Q: How can an antibody grip a surface crowded with acidic side chains, mixed with amides, a few bases and some hydrophobic groups?

A: Charged groups need partners to make up for the water they lose, and hydrophobic ones need cover. That is the problem posed by this site on a Toprim domain-containing protein from Euryarchaeota. The structures and binding effects here are computed predictions, not experimental measurements.

Q: These are the sequences.

Target: MSIKEDLENALDILNNLKEEEGIIIVEGQKDIESLVKIGIKNKIIAVSKRNIFEVIDSISEKEVIVLTDFDKKGTQLFRRYVTELQSSGKKAITIYYRDLKKYLKRYITQIEQIYPFLKRRDLIEDKSDIIW

Starting Fv: VH: QVQLTESGPGLVAPSQSLSITCTVSGFSLTDYYVHWVRQPPGKGLEWLVVISPKGKTGYNSALKSRLSISKDNSKSQVFLKMNSLQTDDTAMYYCARGRAMRYWGQGTTLTVSS VL: DIELTQSPATLSVTPGDSVSLSCRASQSINPRLHWYQQKSHESPRLLIKYASQLVSGIPSRFSGSGSGTDFTLSINSVETEDFGMYFCQQNRYLPWTFGGGTKLEIK

The two are predicted to dock like this:
Amino acid sequence: MSIKEDLENALDILNNLKEEEGIIIVEGQKDIESLVKIGIKNKIIAVSKRNIFEVIDSISEKEVIVLTDFDKKGTQLFRRYVTELQSSGKKAITIYYRDLKKYLKRYITQIEQIYPFLKRRDLIEDKSDIIW
Amino acid sequence: QVQLTESGPGLVAPSQSLSITCTVSGFSLTDYYVHWVRQPPGKGLEWLVVISPKGKTGYNSALKSRLSISKDNSKSQVFLKMNSLQTDDTAMYYCARGRAMRYWGQGTTLTVSS
Amino acid sequence: DIELTQSPATLSVTPGDSVSLSCRASQSINPRLHWYQQKSHESPRLLIKYASQLVSGIPSRFSGSGSGTDFTLSINSVETEDFGMYFCQQNRYLPWTFGGGTKLEIK
């Protein structure tokens, strides 16, 4: 599988994410900054070093998109948040994490790295639109 | 509250041109894809054309020579034009929002008849 | 163009039955396959996006599965309001295409 195919798939997933209406949780503030620069307009909260039950209680939205980092720690945090969100009666939307990780984990490990990775390849602006 | 509303001429003669408008509210056309989809009476759905947030377009390959799509972001309007109408262009015409089409208008009927 | 073949063309069932509807693509479109319901005299309604993601507000008796070229929409315990047409649609490759539809009707 080529880097071109991975990037096309990753851009498609990001374009789909831009159309989601749920709240996004990420690990840190730099992850928020990266997603905002990509064009994500959702409410995004950072959860690093916070109590998971307090975070979930603070979320009024019923649907939550979980985007932790792609490394071992991030994967464990992802699974923990998905489990606890579902237990609290919320819908954990998991497809964006799983697919972004699938296509990007060979190149980056952190959500914050997505914007600079794409920008360096001139993929942020009009090229993130429809692929003909 | 997301809404899409189609408006068009209803009845046109063969060989004429169709011009229909999708007026949207509750969202910006700079953020979402908008499609035109048609459905002949008693038949399935046929995707026609899409316009992206940044104005890029994609067309049904069989109809490409007869179709155009444009939009006016400030008026919240998307326009479909189709030339050289024939009786088999008779259909319900829908506009829809999203890469996966989550929100649909109620449709407008076009009848092509002499 | 990508062809989407839906089967069966018509499926007659009694309320309470569980059913599966098939959509087969002429080449891999994974995961960009979406499912719509259309009741008589209504606009289409998105049920499932990206093969398996249930859309907000859609009853949990609907589910989607499959990958590559073979996709399935499942309805667990069909209710009377579920009768109508079901269409699959791909947005992996332009031109985007719909399947021919499956009619779900009361037996």

How are residues identified?

A: Numbering runs sequentially along each chain. Binder residues carry VH or VL, and the rest are the target's. Each mutant is compared with the reference, the best design so far.

Q: What does VH p.Ser52Lys/p.Arg99His with VL p.Val55Trp do?

A: VH Ser52 hydrogen-bonds to Asp129, and VL Val55 grazes Lys91. VH Arg99, in CDR-H3, forms a salt bridge with Asp12 and contacts Asn15, Asn16 and Glu19. The mutant ranks far worse, with no reliable binding arrangement. Histidine may lack the reach and charge for Asp12, though any of the changes could contribute.

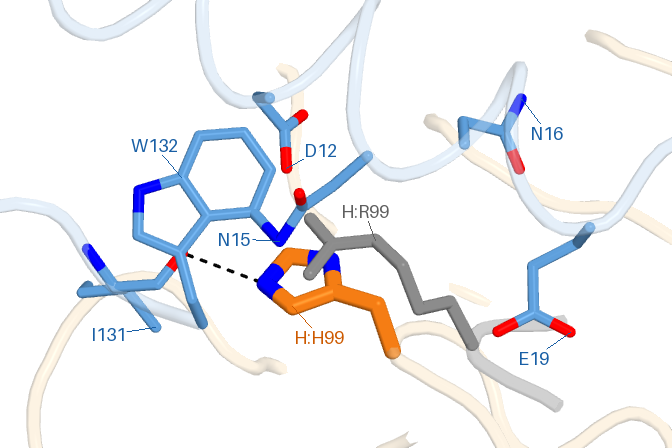
VH p.Arg99His near target Asp12, Asn16 and Glu19, with the old side chain gray, the new orange and the target blue. Here and below, any dashes link polar atoms that lie close in one sampled model; the text counts only contacts that most of the models share.

Q: And VH p.Asp31Gly/p.Arg102Leu with VL p.Ser56Asn?

A: VH Asp31 pairs with Lys41, VL Ser56 hydrogen-bonds to Glu63, and VH Arg102 has no steady partner. This is predicted to be severely damaging, and placement becomes uncertain. Losing a salt bridge and some positive charge may matter.

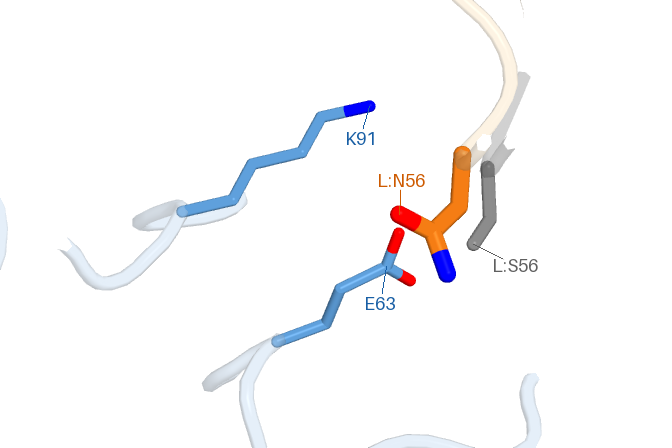
VL p.Ser56Asn, overlaid on the earlier pose, near target Glu63 and Lys91.

Q: What about VL p.Pro31Thr/p.Val55Glu/p.Asn91Gly?

A: VL Pro31 brushes Asp99, VL Val55 brushes Lys91, and VL Asn91 has no lasting contact. The mutant ranks better and becomes the reference. VL Thr31 hydrogen-bonds to Asp99, which proline cannot do, and VL Asn30 gains a bond to Asn9. These plausibly help, since the other changed positions stay peripheral.

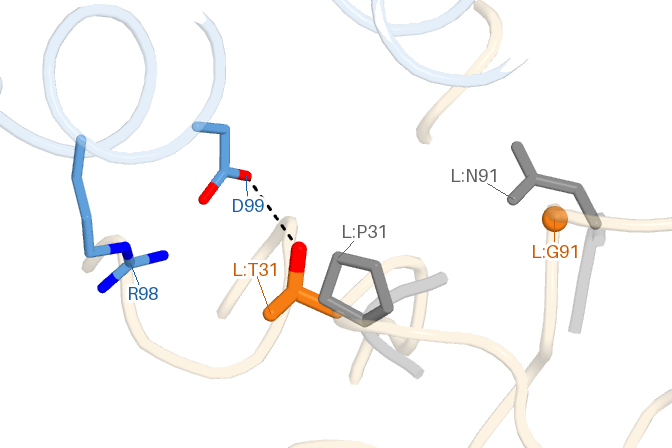
VL p.Pro31Thr/p.Asn91Gly with target Arg98 and Asp99.

Q: How does VH p.Tyr33Phe/p.Arg99Phe with VL p.Thr31Arg fare?

A: VH Tyr33 bonds to Asp129 and rests against Ile131, VH Arg99 holds Asp12 and Asn16, and VL Thr31 bonds to Asp99. It comes out far behind in the prediction, without a dependable pose. Phenylalanine supplies neither hydroxyl nor charge, a possible cause.

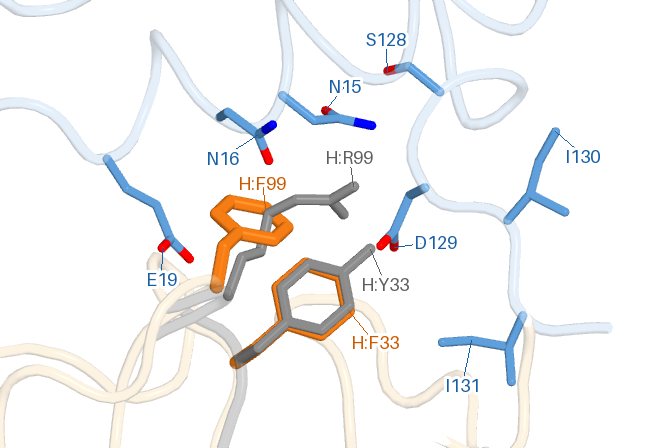
VH p.Tyr33Phe/p.Arg99Phe, overlaid on the earlier pose, near target Asn16, Glu19 and Asp129.

Q: And VH p.Tyr32Gly/p.Tyr33Phe with VL p.Ser56Pro?

A: VH Tyr32 leans on Glu19, VH Tyr33 bonds to Asp129, and VL Ser56 skims Glu63 and Lys91. The mutant ranks far worse, its position unresolved. Stripping a ring and a neighboring hydroxyl may undermine CDR-H1.

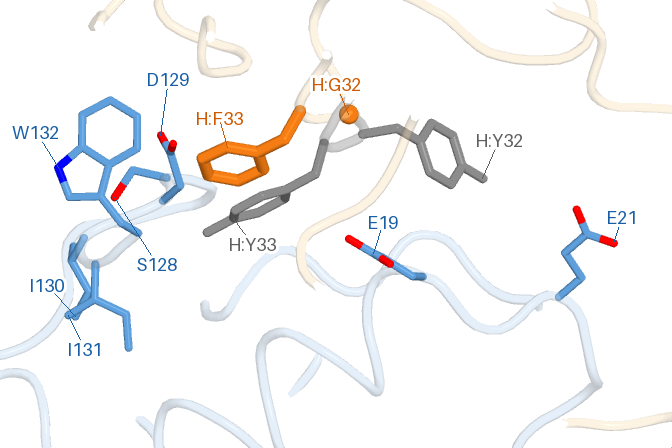
VH p.Tyr32Gly/p.Tyr33Phe near target Glu19, Asp129 and Ile131.

Q: What of VH p.Tyr33Phe/p.Pro53Ser/p.Arg99Phe?

A: VH Tyr33 bonds to Asp129, VH Pro53 grazes it, and VH Arg99 pairs with Asp12. This is predicted to be very damaging, with no trustworthy pose. The recurring phenylalanines are suspects, but neither is tested alone.

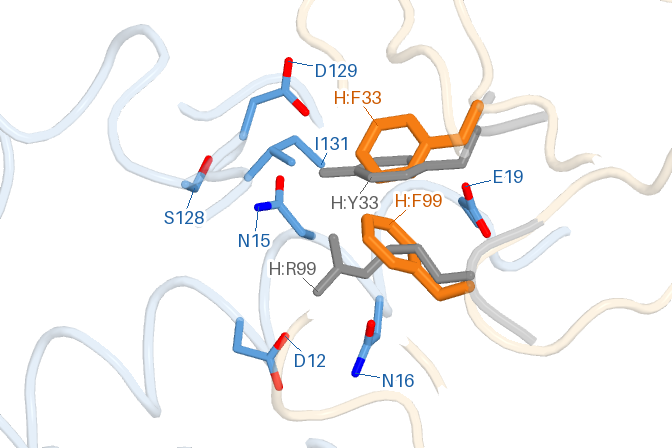
VH p.Tyr33Phe/p.Arg99Phe, overlaid on the earlier pose, near target Asp12, Asn16 and Asp129.

Q: What happens with VL p.Tyr50Asn/p.Leu54Ser?

A: In CDR-L2, VL Tyr50 bonds to Asn16 and covers Ile95, while the VL Leu54 backbone bonds to Lys91. The mutant comes out ahead in the prediction and is the new reference. VL Ser54 keeps the backbone bond and VL Trp96 meets Trp132, but VL Asn50 makes only glancing contacts. The contacts do not clearly explain the gain.

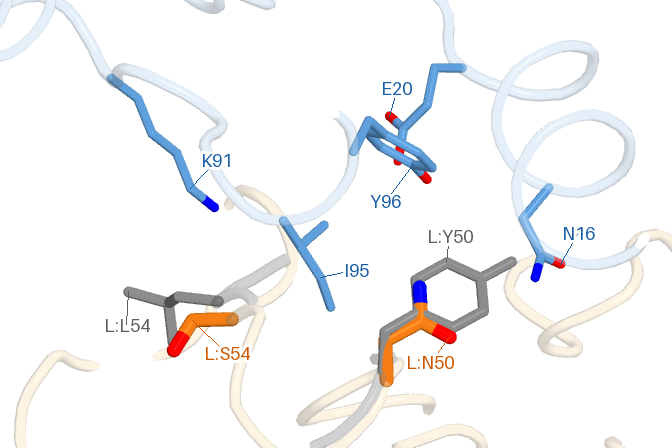
VL p.Tyr50Asn/p.Leu54Ser near target Asn16, Lys91 and Ile95.

Q: And VH p.Tyr32Arg/p.Lys54His with VL p.Arg32Asn?

A: VH Tyr32 lies against Glu19, VH Lys54 skims the region around Asp126, and VL Arg32 bridges Asp12 and Asp99. It ranks worse, so the reference stands. VH Arg32 bonds to the Lys18 backbone, VH His54 to Asp129 and VL Asn32 to Asp12. Perhaps these fail to repay the lost ring contact.

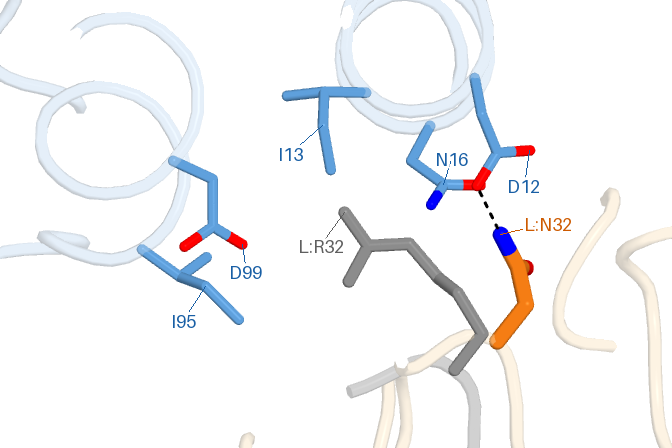
VL p.Arg32Asn near target Asp12 and Asp99.

Q: What about VL p.Arg32Asn/p.Asn50Tyr/p.Trp96Ala?

A: VL Arg32 bridges Asp12 and Asp99, VL Asn50 grazes Asn16 and Ile95, and VL Trp96 contacts Trp132. This is predicted to be advantageous and becomes the reference. VL Asn32 bonds to Asp12, and VL Tyr50 regains its old contacts. VL Ala96 still touches Trp132, now joined by VH His35, so the smaller residue may make room for the target's ring. VH Arg102 gains salt bridges to Glu21 and Glu63. With VL Asn32 in both a losing and a winning mutant, its own effect is unclear.

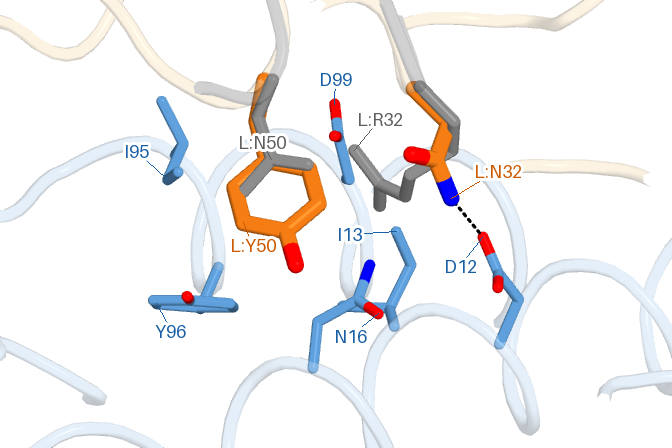
VL p.Arg32Asn/p.Asn50Tyr near target Asp12, Asn16 and Ile95.

Q: How does VH p.Arg97His with VL p.Ser54Ile/p.Gly91Pro do?

A: VH Arg97 pairs with Glu21, VL Ser54 bonds to Lys91, and the VL Gly91 backbone bonds to Trp132. The mutant ranks far worse. VL Ile54 has a backbone bond to Lys91, but VL Pro91 only brushes Trp132, and Glu21 loses its bridges to VH positions 97 and 102. Weakening both sites probably hurts.

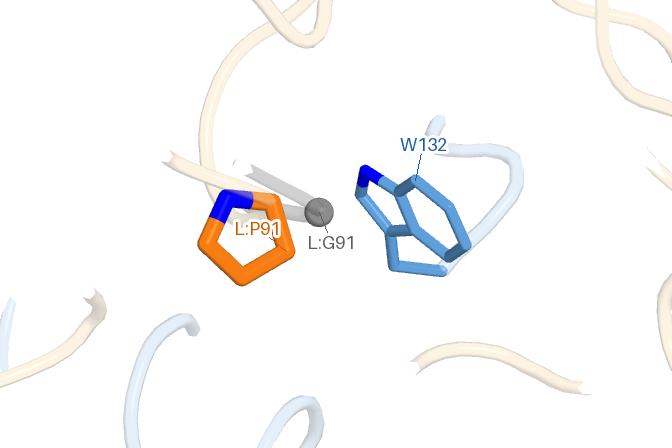
VL p.Gly91Pro beside target Trp132.

Q: And VH p.Tyr32Asn/p.Arg102Pro with VL p.Gln53Ile?

A: VH Tyr32 contacts Glu19, and VH Arg102 bridges Glu21 and Glu63. VL Gln53 bonds to the Ala92 and Thr94 backbone and touches Ile93 and Ile95. It comes out far behind in the prediction. Both VH positions disengage, and VL Ile53 keeps just Ile95. Isoleucine's side chain cannot hydrogen-bond, which likely adds to the loss.

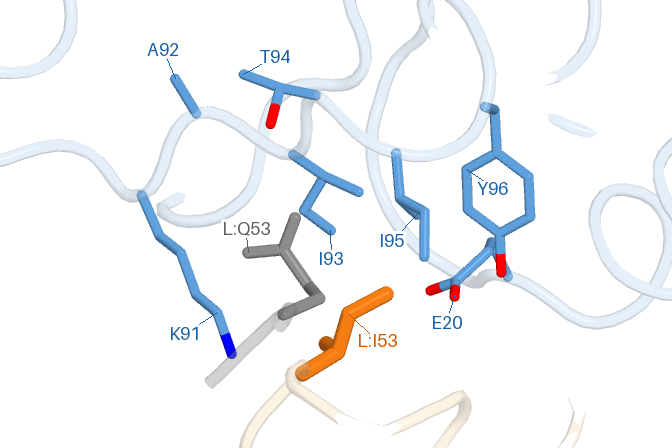
VL p.Gln53Ile near target Ala92, Thr94 and Ile95.

Q: What does VH p.Tyr32Arg/p.Tyr33Val with VL p.Ser52Leu give?

A: VH Tyr32 meets Glu19, VH Tyr33 covers Trp132 and bonds to its backbone, and VL Ser52 bonds to Arg98. The mutant ranks worse. VH Val33 keeps a backbone bond to Glu19 but trades Trp132 for Ile130, while VH Arg32 and VL Leu52 make only fleeting contact. New bonds to Asp129 apparently fall short of compensating.

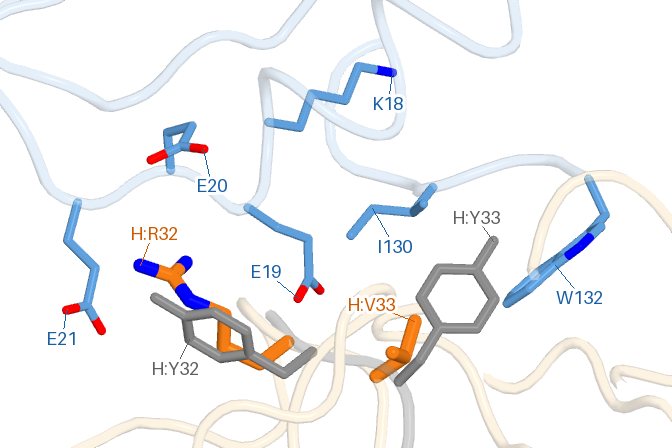
VH p.Tyr32Arg/p.Tyr33Val near target Glu19, Ile130 and Trp132.

Q: What of VH p.Arg99Phe with VL p.Thr31Arg/p.Glu55Val?

A: VH Arg99 now links Asp12, Asn16 and the Trp132 backbone, VL Thr31 bonds to Asp99, and VL Glu55 grazes Lys91. This is predicted to be strongly damaging. The binder shifts, and VH Phe99 rests against Asn15, Glu19 and Trp132 without those polar links. VL Arg31 misses Asp99 and VL Val55 disengages. Nonpolar contact seems a poor substitute.

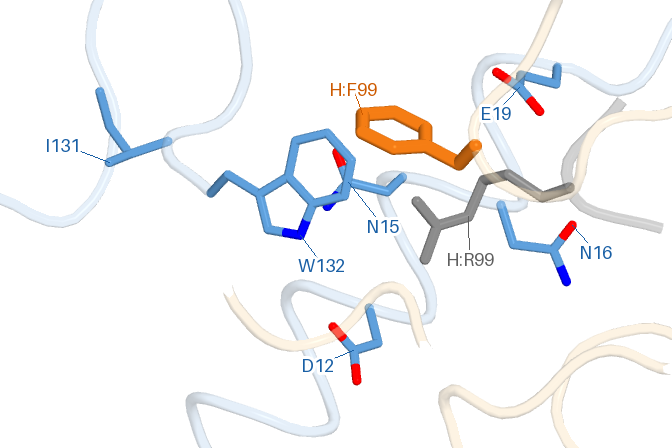
VH p.Arg99Phe near target Asp12, Glu19 and Trp132.

Q: And VH p.Gly98Asp with VL p.Tyr93Ile?

A: VH Gly98 skims Glu19, and VL Tyr93 skims Trp132. The pair ranks far worse. VL Ile93 remains marginal, but VH Asp98 puts negative charge against Glu19, which loses its bond to VH Tyr33. Repulsion is the likely cause.

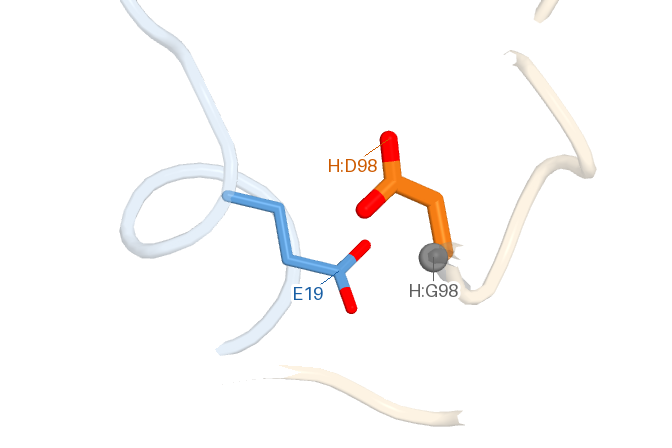
VH p.Gly98Asp beside target Glu19.

Q: What about VH p.Arg99Trp with VL p.Thr31Asn/p.Leu94Phe?

A: VH Arg99 holds Asp12 and Asn16, VL Thr31 bonds to Asp99, and VL Leu94 contacts Trp132. The mutant comes out far behind in the prediction. VL Asn31 retains Asp99, but the pose moves, both new rings meet Ile130, and the Asp12 bridge disappears. Their bulk may disrupt the fit around Trp132.

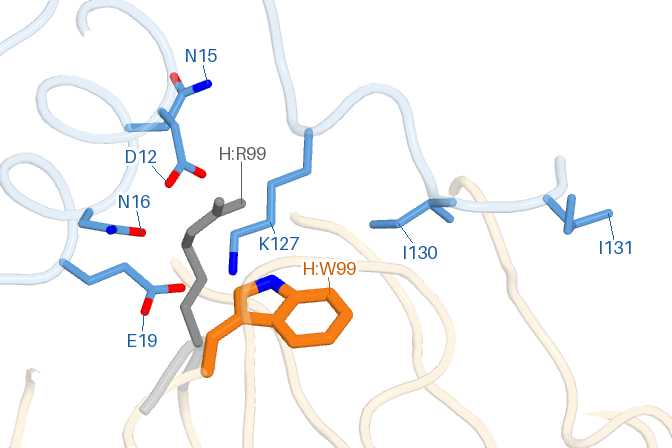
VH p.Arg99Trp near target Asp12, Lys127 and Ile130.

Q: And VH p.Asp31Val/p.Arg99Asn?

A: These positions form salt bridges with Lys41 and Asp12, respectively. The mutant ranks far worse. The binder slips, VH Val31 finds no partner, and VH Asn99 merely grazes Ile130. Polarity without length and charge seems insufficient at VH position 99.

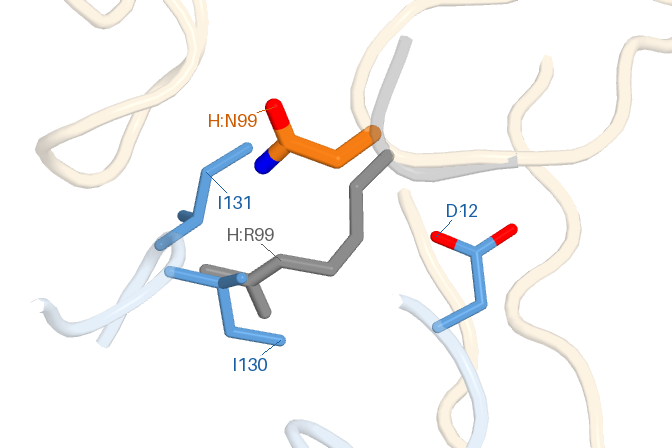
VH p.Arg99Asn, with the old binder overlaid on the new pose, near target Asp12 and Ile130.

Q: Which design is best overall?

A: The one carrying VL p.Pro31Thr/p.Arg32Asn/p.Leu54Ser/p.Val55Glu/p.Asn91Gly/p.Trp96Ala, with VH unchanged. It ranks far better than the start, and its predicted interface is confident.

Final Fv: VH: QVQLTESGPGLVAPSQSLSITCTVSGFSLTDYYVHWVRQPPGKGLEWLVVISPKGKTGYNSALKSRLSISKDNSKSQVFLKMNSLQTDDTAMYYCARGRAMRYWGQGTTLTVSS VL: DIELTQSPATLSVTPGDSVSLSCRASQSINTNLHWYQQKSHESPRLLIKYASQSESGIPSRFSGSGSGTDFTLSINSVETEDFGMYFCQQGRYLPATFGGGTKLEIK

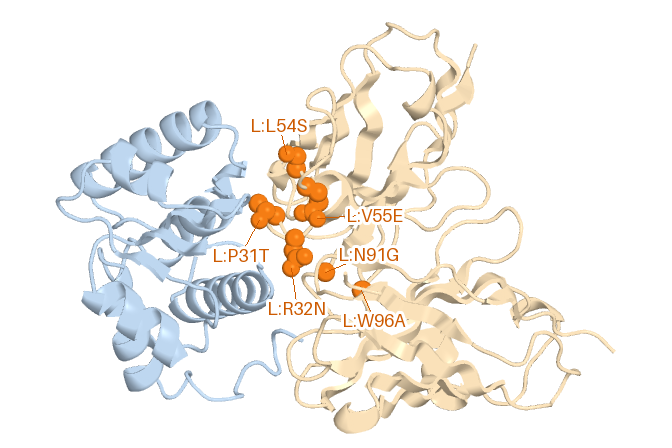
The final complex, target pale blue and binder pale orange, with side chains that differ from the start as orange spheres.

Q: What does this target want from a binder?

A: The predictions favor long, positive side chains in CDR-H3: VH Arg99 for Asp12, VH Arg97 for Glu21, and VH Arg102 for Glu21 and Glu63. Acidic VH Asp31 suits Lys41, and aromatic VH Tyr32 suits Glu19. Trp132 is best surrounded by VH Tyr33, VH His35 and VL Leu94, with small residues at VL positions 91 and 96. Neutral hydrogen-bonders, VL Thr31 and VL Gln53, suit Asp99 and the backbone around Ile93.

They disfavor an acid beside Glu19, loss of the VH tyrosines, and any tested replacement of VH Arg99. Because the changes come in groups, each single-position preference remains an inference.